User: How does a nanobody grip a site made largely of glycine, alanine and serine, with exposed backbone and few large hydrophobic side chains? The target is a bacterial RNA-binding protein, or possibly one domain of it.

Target: MSTTTRNVTLSKQPVELYKILKFEGLCSSGGAAKAAVDGGLVKVNGVVETQKRKQINAGDTVTFANETLLLKLLE

Starting nanobody: QVQLVESGGGLVQAGGSLRLSCAASGSTKPPEFTGWYRQAPGKQRDFLAVIFSSGFTYYADSVKGRFTISRDNAKNTAYLQMNSLKVEDTAVYYCAAYIDDPSDELYWGQGTQVTVSS

Structure prediction before any mutation:
């Protein structure tokens, strides 16, 4: 029991990885989100991602702090 | 400018405990988060634990339940309490911190050696 998964709806894609962390409240600021990615704390599709501006699309997963976001496109 | 200094490393028997300290100096702002990492010979640096300014903590599965990260804001110091140490925990331990400043990168300490013997 290592992760809680929730759906996140994107109104547009792609979206930069660090913005997802900030927008969804996983990080308190854009700077903290960028540093979390840089520090290897974030996985995209199950793999540690260090590119803070990685382009994220519907169908991707983002994992941080035992939370996994499943990105979906709005309708 | 900003300096992180680890201390508390050393030689310890398997099953023992150590507490590492990471003292930050030279900043006008407190860290937004502080993390601990380690690197064993011939291996990549591994993430262990992080504490955010909010108090939120997160641990790598390999150390969950054995290691505890904490901080003392008055001393601008973060700690890593390491219990039930194993020979596999032998590594150089580093702290890193993010401070909201123009560098937009993590600050790293020099590292402290932890050696666990059987």
């Amino acid at each position: 029991m290592s992760t809680t998964t929730r759906n996140v709806t994107l109104s547009k894609q792609p979206v930069e990885l660090y913005k997802i962390l900030k927008f969804e409240g996983l990080c308190s600021s854009g700077g903290a989100a960028k540093a979390a990615v840089d520090g290897g704390l974030v996985k995209v599709n199950g793999v540690v991602e260090t590119q803070k501006r990685k382009q994220i699309n519907a169908g991707d997963t983002v994992t941080f702090a035992n939370e996994t976001l499943l990105l979906k496109l709005l309708e | 400018q900003v300096q992180l200094v680890e201390s508390g490393g050393g030689l310890v028997q398997a099953g023992g405990s150590l507490r590492l300290s990471c003292a930050a100096s030279g900043s006008t702002k407190p860290p937004e988060f502080t993390g601990w990492y380690r690197q064993a010979p011939g291996k990549q640096r591994d993430f262990l634990a992080v504490i955010f300014s909010s108090g939120f903590t997160y641990y790598a599965d390999s150390v969950k339940g054995r290691f505890t990260i904490s901080r003392d804001n008055a001393k601008n110091t973060a700690y890593l309490q390491m219990n039930s140490l194993k020979v596999e925990d032998t590594a150089v331990y580093y702290c890193a911190a993010y401070i909201d400043d123009p560098s937009d990168e993590l600050y790293w300490g020099q590292g402290t050696q932890v050696t666990v013997s059987s």

Advisor: Small residues offer little to bury, so a binder has to fit them closely or find hydrogen bonds. At the start, the binder's F33, Y98 and L106 gather around A35 on a target helix, while its F52, F56 and Y58 cover the target's F64 to N66. Numbering is sequential along each chain, with no antibody scheme. All structures and binding effects here are computed and scored by a model, not measured.

User: What happens with F33W and Y98R?

Advisor: This mutant is inferior by the score, so the starting design stays. In the binder, F33 of CDR1 rests on target A35 and A36, and Y98 of CDR3 covers target G31, A32 and A35. With a bulkier ring at one position and a charge at the other, no reliable binding arrangement emerges. Either swap could spoil the fit against the helix.

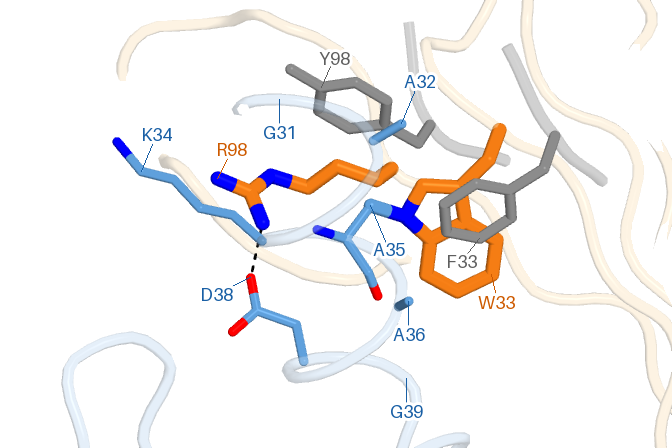
Y98R and F33W near target G31, A32, A35 and A36, with old side chains in gray, new ones in orange and target residues in blue. Throughout, dashed lines are the polar contacts of just the one model drawn; the discussion ignores those that don't recur across predictions.

User: What about Y58N with D104E?

Advisor: The pair is predicted to be advantageous, and both swaps carry forward. In CDR2, Y58 lies against target A65 and N66, whereas the smaller N58 hydrogen-bonds to the backbone of A65. Binder position 104 only grazes the target, at K34 before and A35 after. The nanobody also shifts: its framework Y37 gives up a hydrogen bond to target G39 and settles on L41, its F47 gains target A65 and N66, and its F33 leaves target A35. The new backbone bond is a plausible cause, but neither swap is isolated.

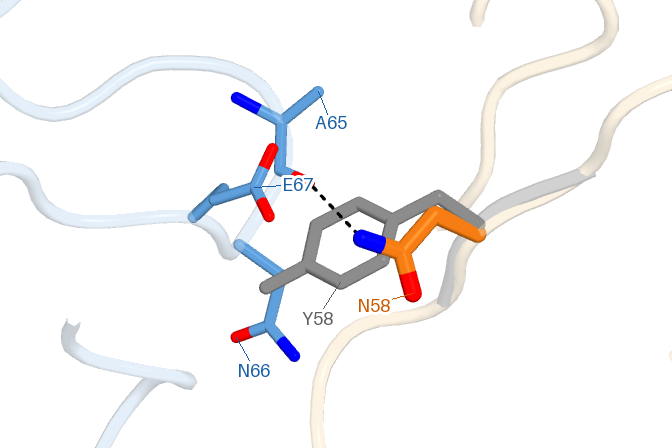
Y58N beside target A65, N66 and E67, with the old binder overlaid on the new pose.

User: How does F56R fare?

Advisor: It is far superior by the score and becomes the best design so far. After the shift, the binder's F56 has no consistent partner, while arginine at this CDR2 position hydrogen-bonds to the backbone of G25 in a target loop. A long, flexible donor probably suits an exposed carbonyl, to which phenylalanine can offer no such bond.

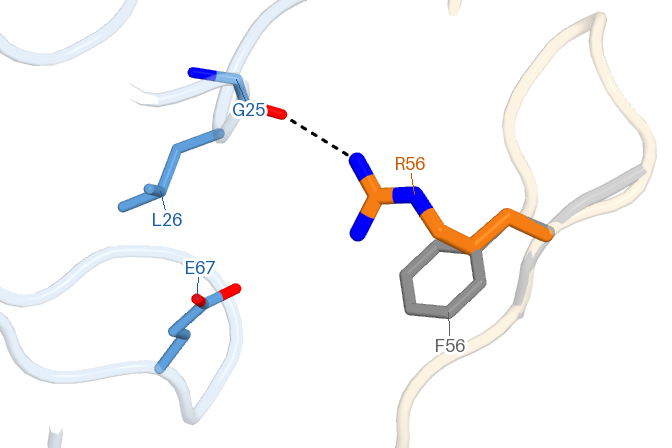
F56R with target G25, L26 and E67.

User: And N58Y with E104D, restoring both starting residues?

Advisor: The reversal is predicted to be severely damaging and is dropped. Binder Y58 leans on target A65 without the backbone hydrogen bond, and D104, like E104, only skims the helix. The pose shifts, returning binder Y37 to target G39 and breaking a hydrogen bond between binder E32 and target S29. This suggests that N58 and E104, as a pair, help set how the whole nanobody sits.

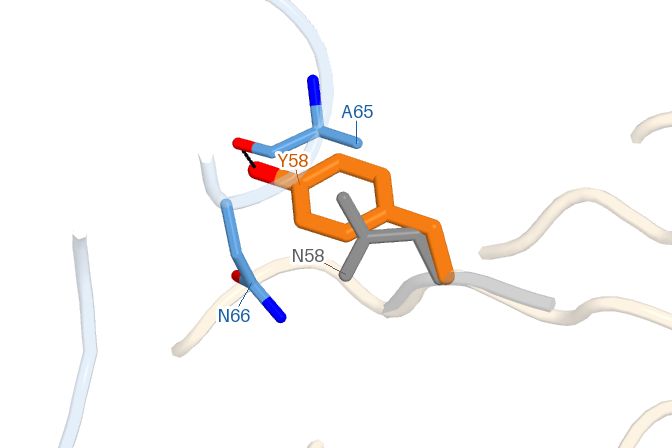
N58Y beside target A65 and N66, with the old binder overlaid on the new pose.

User: What does L106N do?

Advisor: By the score, it is far inferior to the best design so far. L106 in CDR3 spans target A35, G39 and L41. Asparagine keeps only A35, although it adds a hydrogen bond to that residue's backbone, and the binder's F33, F47 and V50 each lose some packing. A new hydrogen bond apparently cannot repay the loss of hydrophobic cover here.

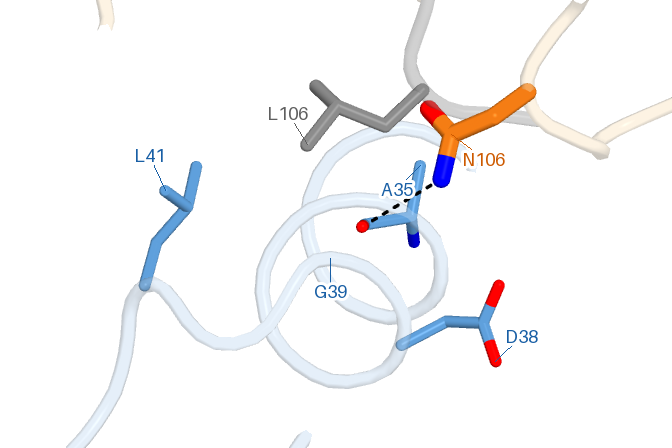
L106N with target A35, D38, G39 and L41.

User: What about Y98K together with L106F?

Advisor: The predicted effect is very damaging. Binder Y98 and L106 together cover the target from G31 to L41, and the mutant cannot be placed with confidence. Lysine removes a flat ring from the small helix residues, and phenylalanine may be too bulky for leucine's space, but their effects cannot be separated.

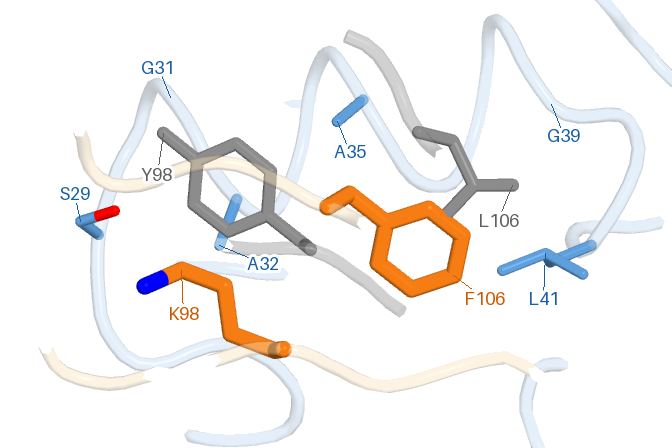
L106F and Y98K near target G31, A32, A35, G39 and L41.

User: How do T34S, N58Y and E104D work out?

Advisor: This mutant is also far inferior by the score, and its docking is uncertain. The binder's T34 has no regular contact with the target. The other two swaps remove the asparagine that bonds to target A65 and shorten the acid beside the helix. They are already very damaging as a pair, so little can be concluded about T34S.

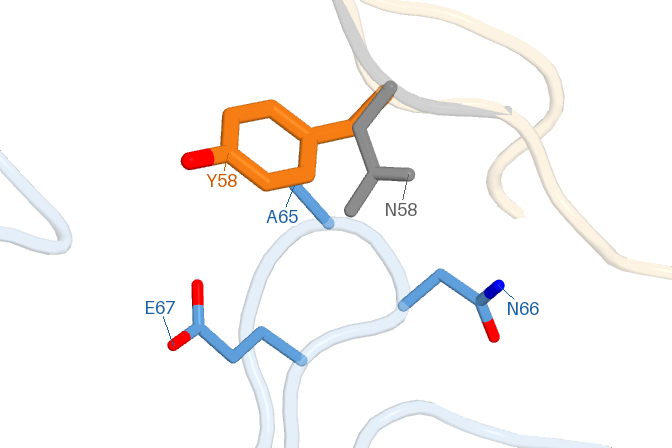
N58Y near target A65, N66 and E67, with the mutant overlaid on the earlier pose.

User: And E32F with Y98R?

Advisor: Together they are predicted to be highly damaging. E32 in CDR1 hydrogen-bonds to target S28 and S29, which a phenylalanine side chain cannot do, and arginine again replaces the ring over target G31, A32 and A35. No dependable pose results. Each mutant with a positive charge at binder position 98 behaves this way, though each carries a second swap.

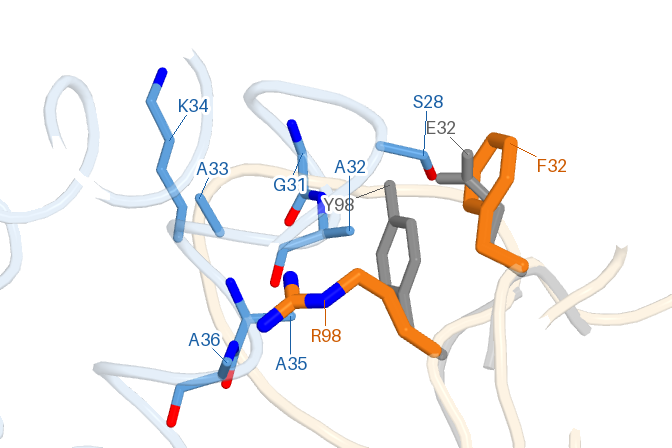
Y98R and E32F near target S28, G31, A32 and A35, with the mutant overlaid on the earlier pose.

User: What comes of D101N, E105I and L106I?

Advisor: The mutant is superior by the score, and all three CDR3 swaps are kept. Binder I106 holds target A35 and L41 and trades G39 for A36, while binder E104 now sits against target G31. Before and after, binder position 101 lacks a stable contact and 105 only brushes target A35. Isoleucine's branching may fit the helix better, or removing two negative charges may help; no single swap can take the credit.

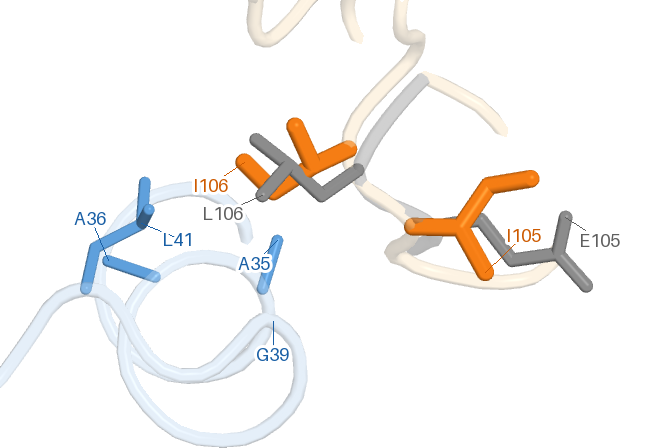
L106I and E105I with target A35, A36, G39 and L41.

User: What about R56K and I105R?

Advisor: They are predicted to be tolerated, with about the same score, so the best design so far keeps R56 and I105. Binder K56 exchanges the bond to target G25 for a salt bridge with target E67, and R105 still just grazes target A35. Position 56 seems to have two possible partners for a long, positive side chain.

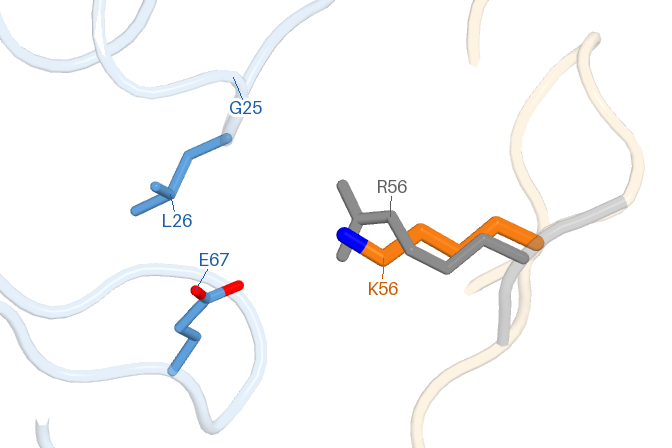
R56K with target G25, L26 and E67.

User: How does V50Y fare?

Advisor: It comes out far inferior by the score. V50 in CDR2 touches target A65, and tyrosine reaches F64 as well, but the binder's framework D61 loses hydrogen bonds to target T3 and N66. The larger ring may prop the surfaces apart, gaining local contact at the expense of bonds farther away.

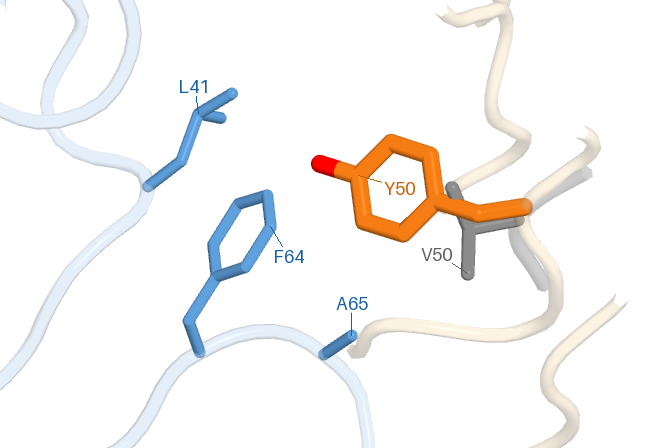
V50Y with target L41, F64 and A65.

User: And I106D?

Advisor: That swap is predicted to be severely damaging. Binder I106 nestles against target A35, A36 and L41, and with aspartate the model finds no convincing complex. Burying a charge among nonpolar side chains is probably too costly, in line with the result for asparagine at this position.

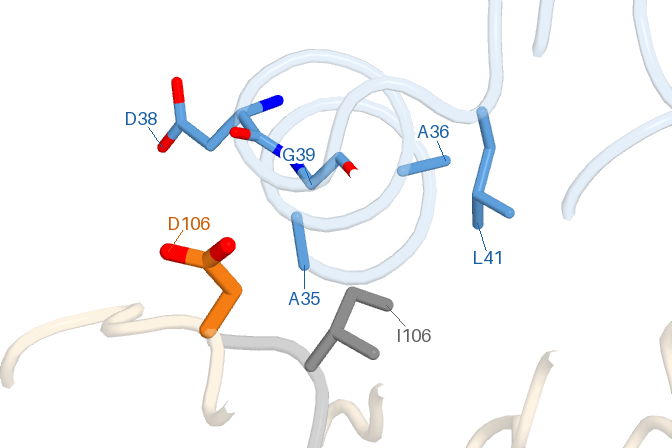
I106D with target A35, A36, D38 and L41.

User: What does E32I do?

Advisor: The score marks it as inferior. The binder's glutamate hydrogen-bonds to target S28 and S29, whereas isoleucine scarcely reaches S28. As a lone swap, it supports the idea that this serine loop favors a hydrogen-bond acceptor over a hydrocarbon.

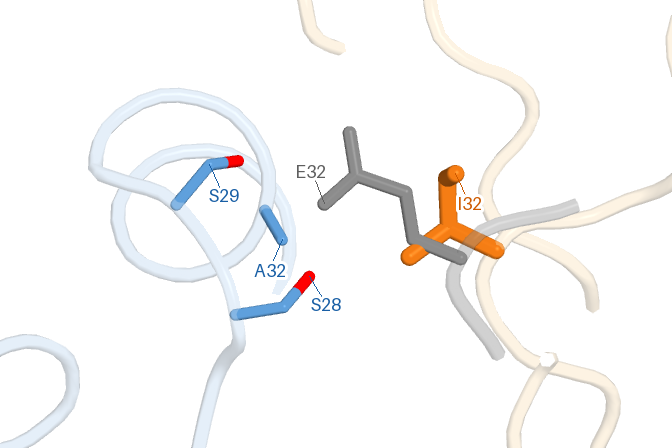
E32I with target S28, S29 and A32.

User: What about F33M with N58D?

Advisor: This combination is predicted to be damaging. Binder M33 keeps target F64 but trades L41 for A32. Binder D58 moves the backbone hydrogen bond from target A65 to N66 and brings a negative charge close to target E67. The binder's V50 and F52 lose packing, and its D61 loses a bond to the backbone of target S2. Charge repulsion and the missing ring could each contribute.

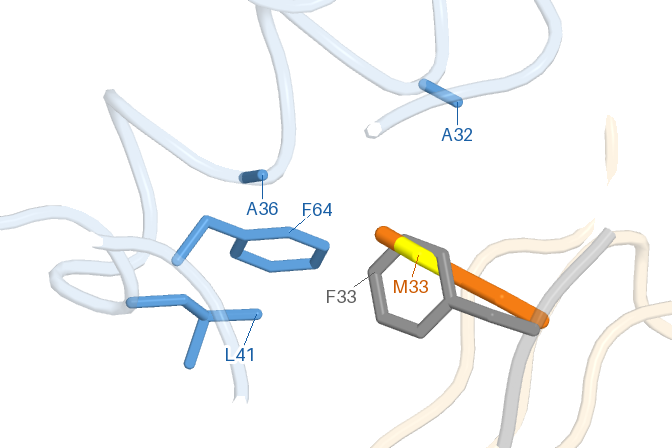
F33M with target A32, A36, L41 and F64.

User: How do F33K, V50K and E104D work out?

Advisor: The mutant is far inferior by the score and has no trustworthy pose. Binder F33 and V50 normally cover target L41, F64 and A65, while binder E104 meets target G31. Two lysines facing a hydrophobic patch are a likely problem, although the shorter acid may also matter.

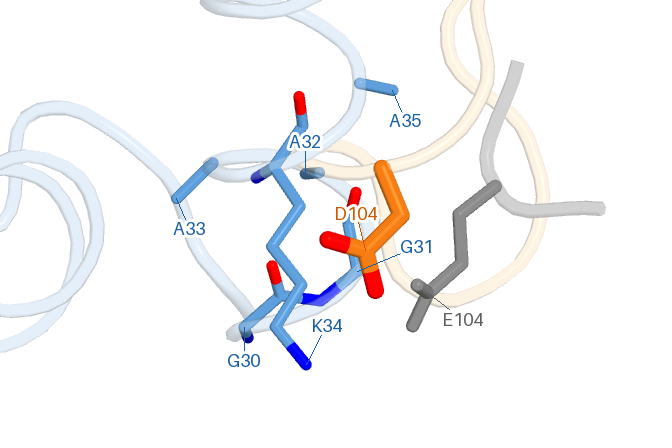
E104D near target G31, K34 and A35, with the mutant overlaid on the earlier pose.

User: And E32Y, E104N and I105K?

Advisor: These are predicted to be strongly damaging. Binder Y32 hydrogen-bonds to target S28 and rests on A32, but loses S29. Binder N104 lets go of target G31, K105 remains marginal at target A35, and the binder's D61 loses its bond to target T3. Shedding two acids and adding a lysine might also be unfavorable near target K34, but the contacts do not single out a cause.

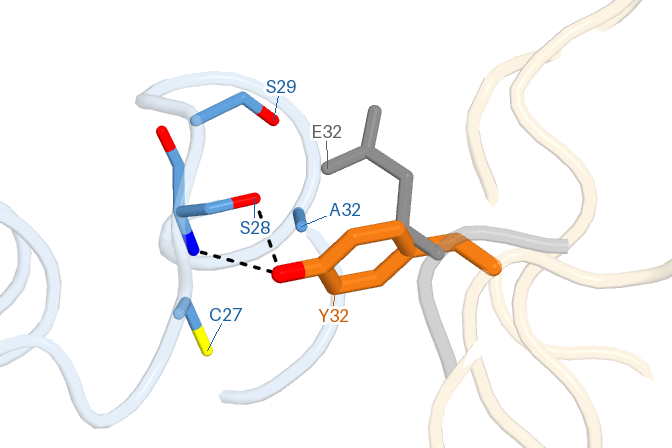
E32Y with target C27, S28, S29 and A32.

User: Which design is best overall?

Advisor: The one carrying F56R, Y58N, D101N, D104E, E105I and L106I. It is far superior to the start by the score, and its interface is predicted with confidence.

Its sequence: QVQLVESGGGLVQAGGSLRLSCAASGSTKPPEFTGWYRQAPGKQRDFLAVIFSSGRTNYADSVKGRFTISRDNAKNTAYLQMNSLKVEDTAVYYCAAYIDNPSEIIYWGQGTQVTVSS

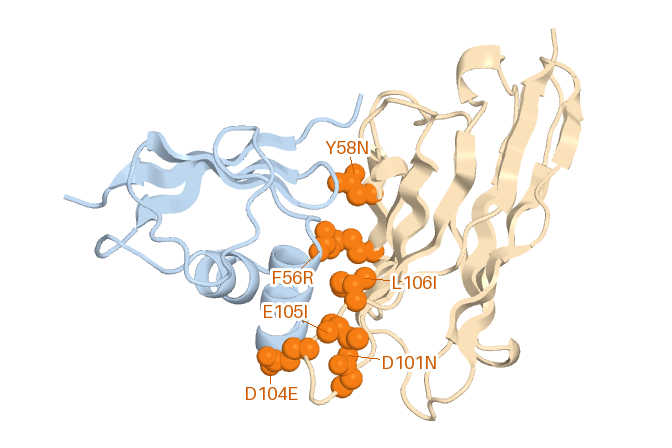
The whole final complex, with the target in pale blue, the binder in pale orange and side chains that differ from the start as orange spheres.

User: What does this target want from a binder?

Advisor: The predictions favor a closely fitted hydrophobic center. That means isoleucine or leucine at binder position 106, against target A35 and L41, and a compact valine at binder position 50, against target A65. The binder's F33, Y37, F47, F52 and W108 supply rings around target L41, F64 and A65, and its Y98 covers the small helix residues, though F33 and Y98 are tested only in combined swaps.

Around that center, they favor hydrogen bonds: binder E32 to target S28 and S29, binder N58 to the backbone of target A65, and binder D61 to target S2, T3 and N66. Binder position 56 suits a long, positive side chain that reaches target G25 or E67. Glutamate at binder position 104 is favored only on evidence from combinations, and 105 appears permissive.

The predictions argue against polar or charged residues at binder position 106, a large ring at 50 and a hydrocarbon at 32. Less directly, they disfavor positive charges at 33, 50 and 98, and tyrosine or an acid at 58.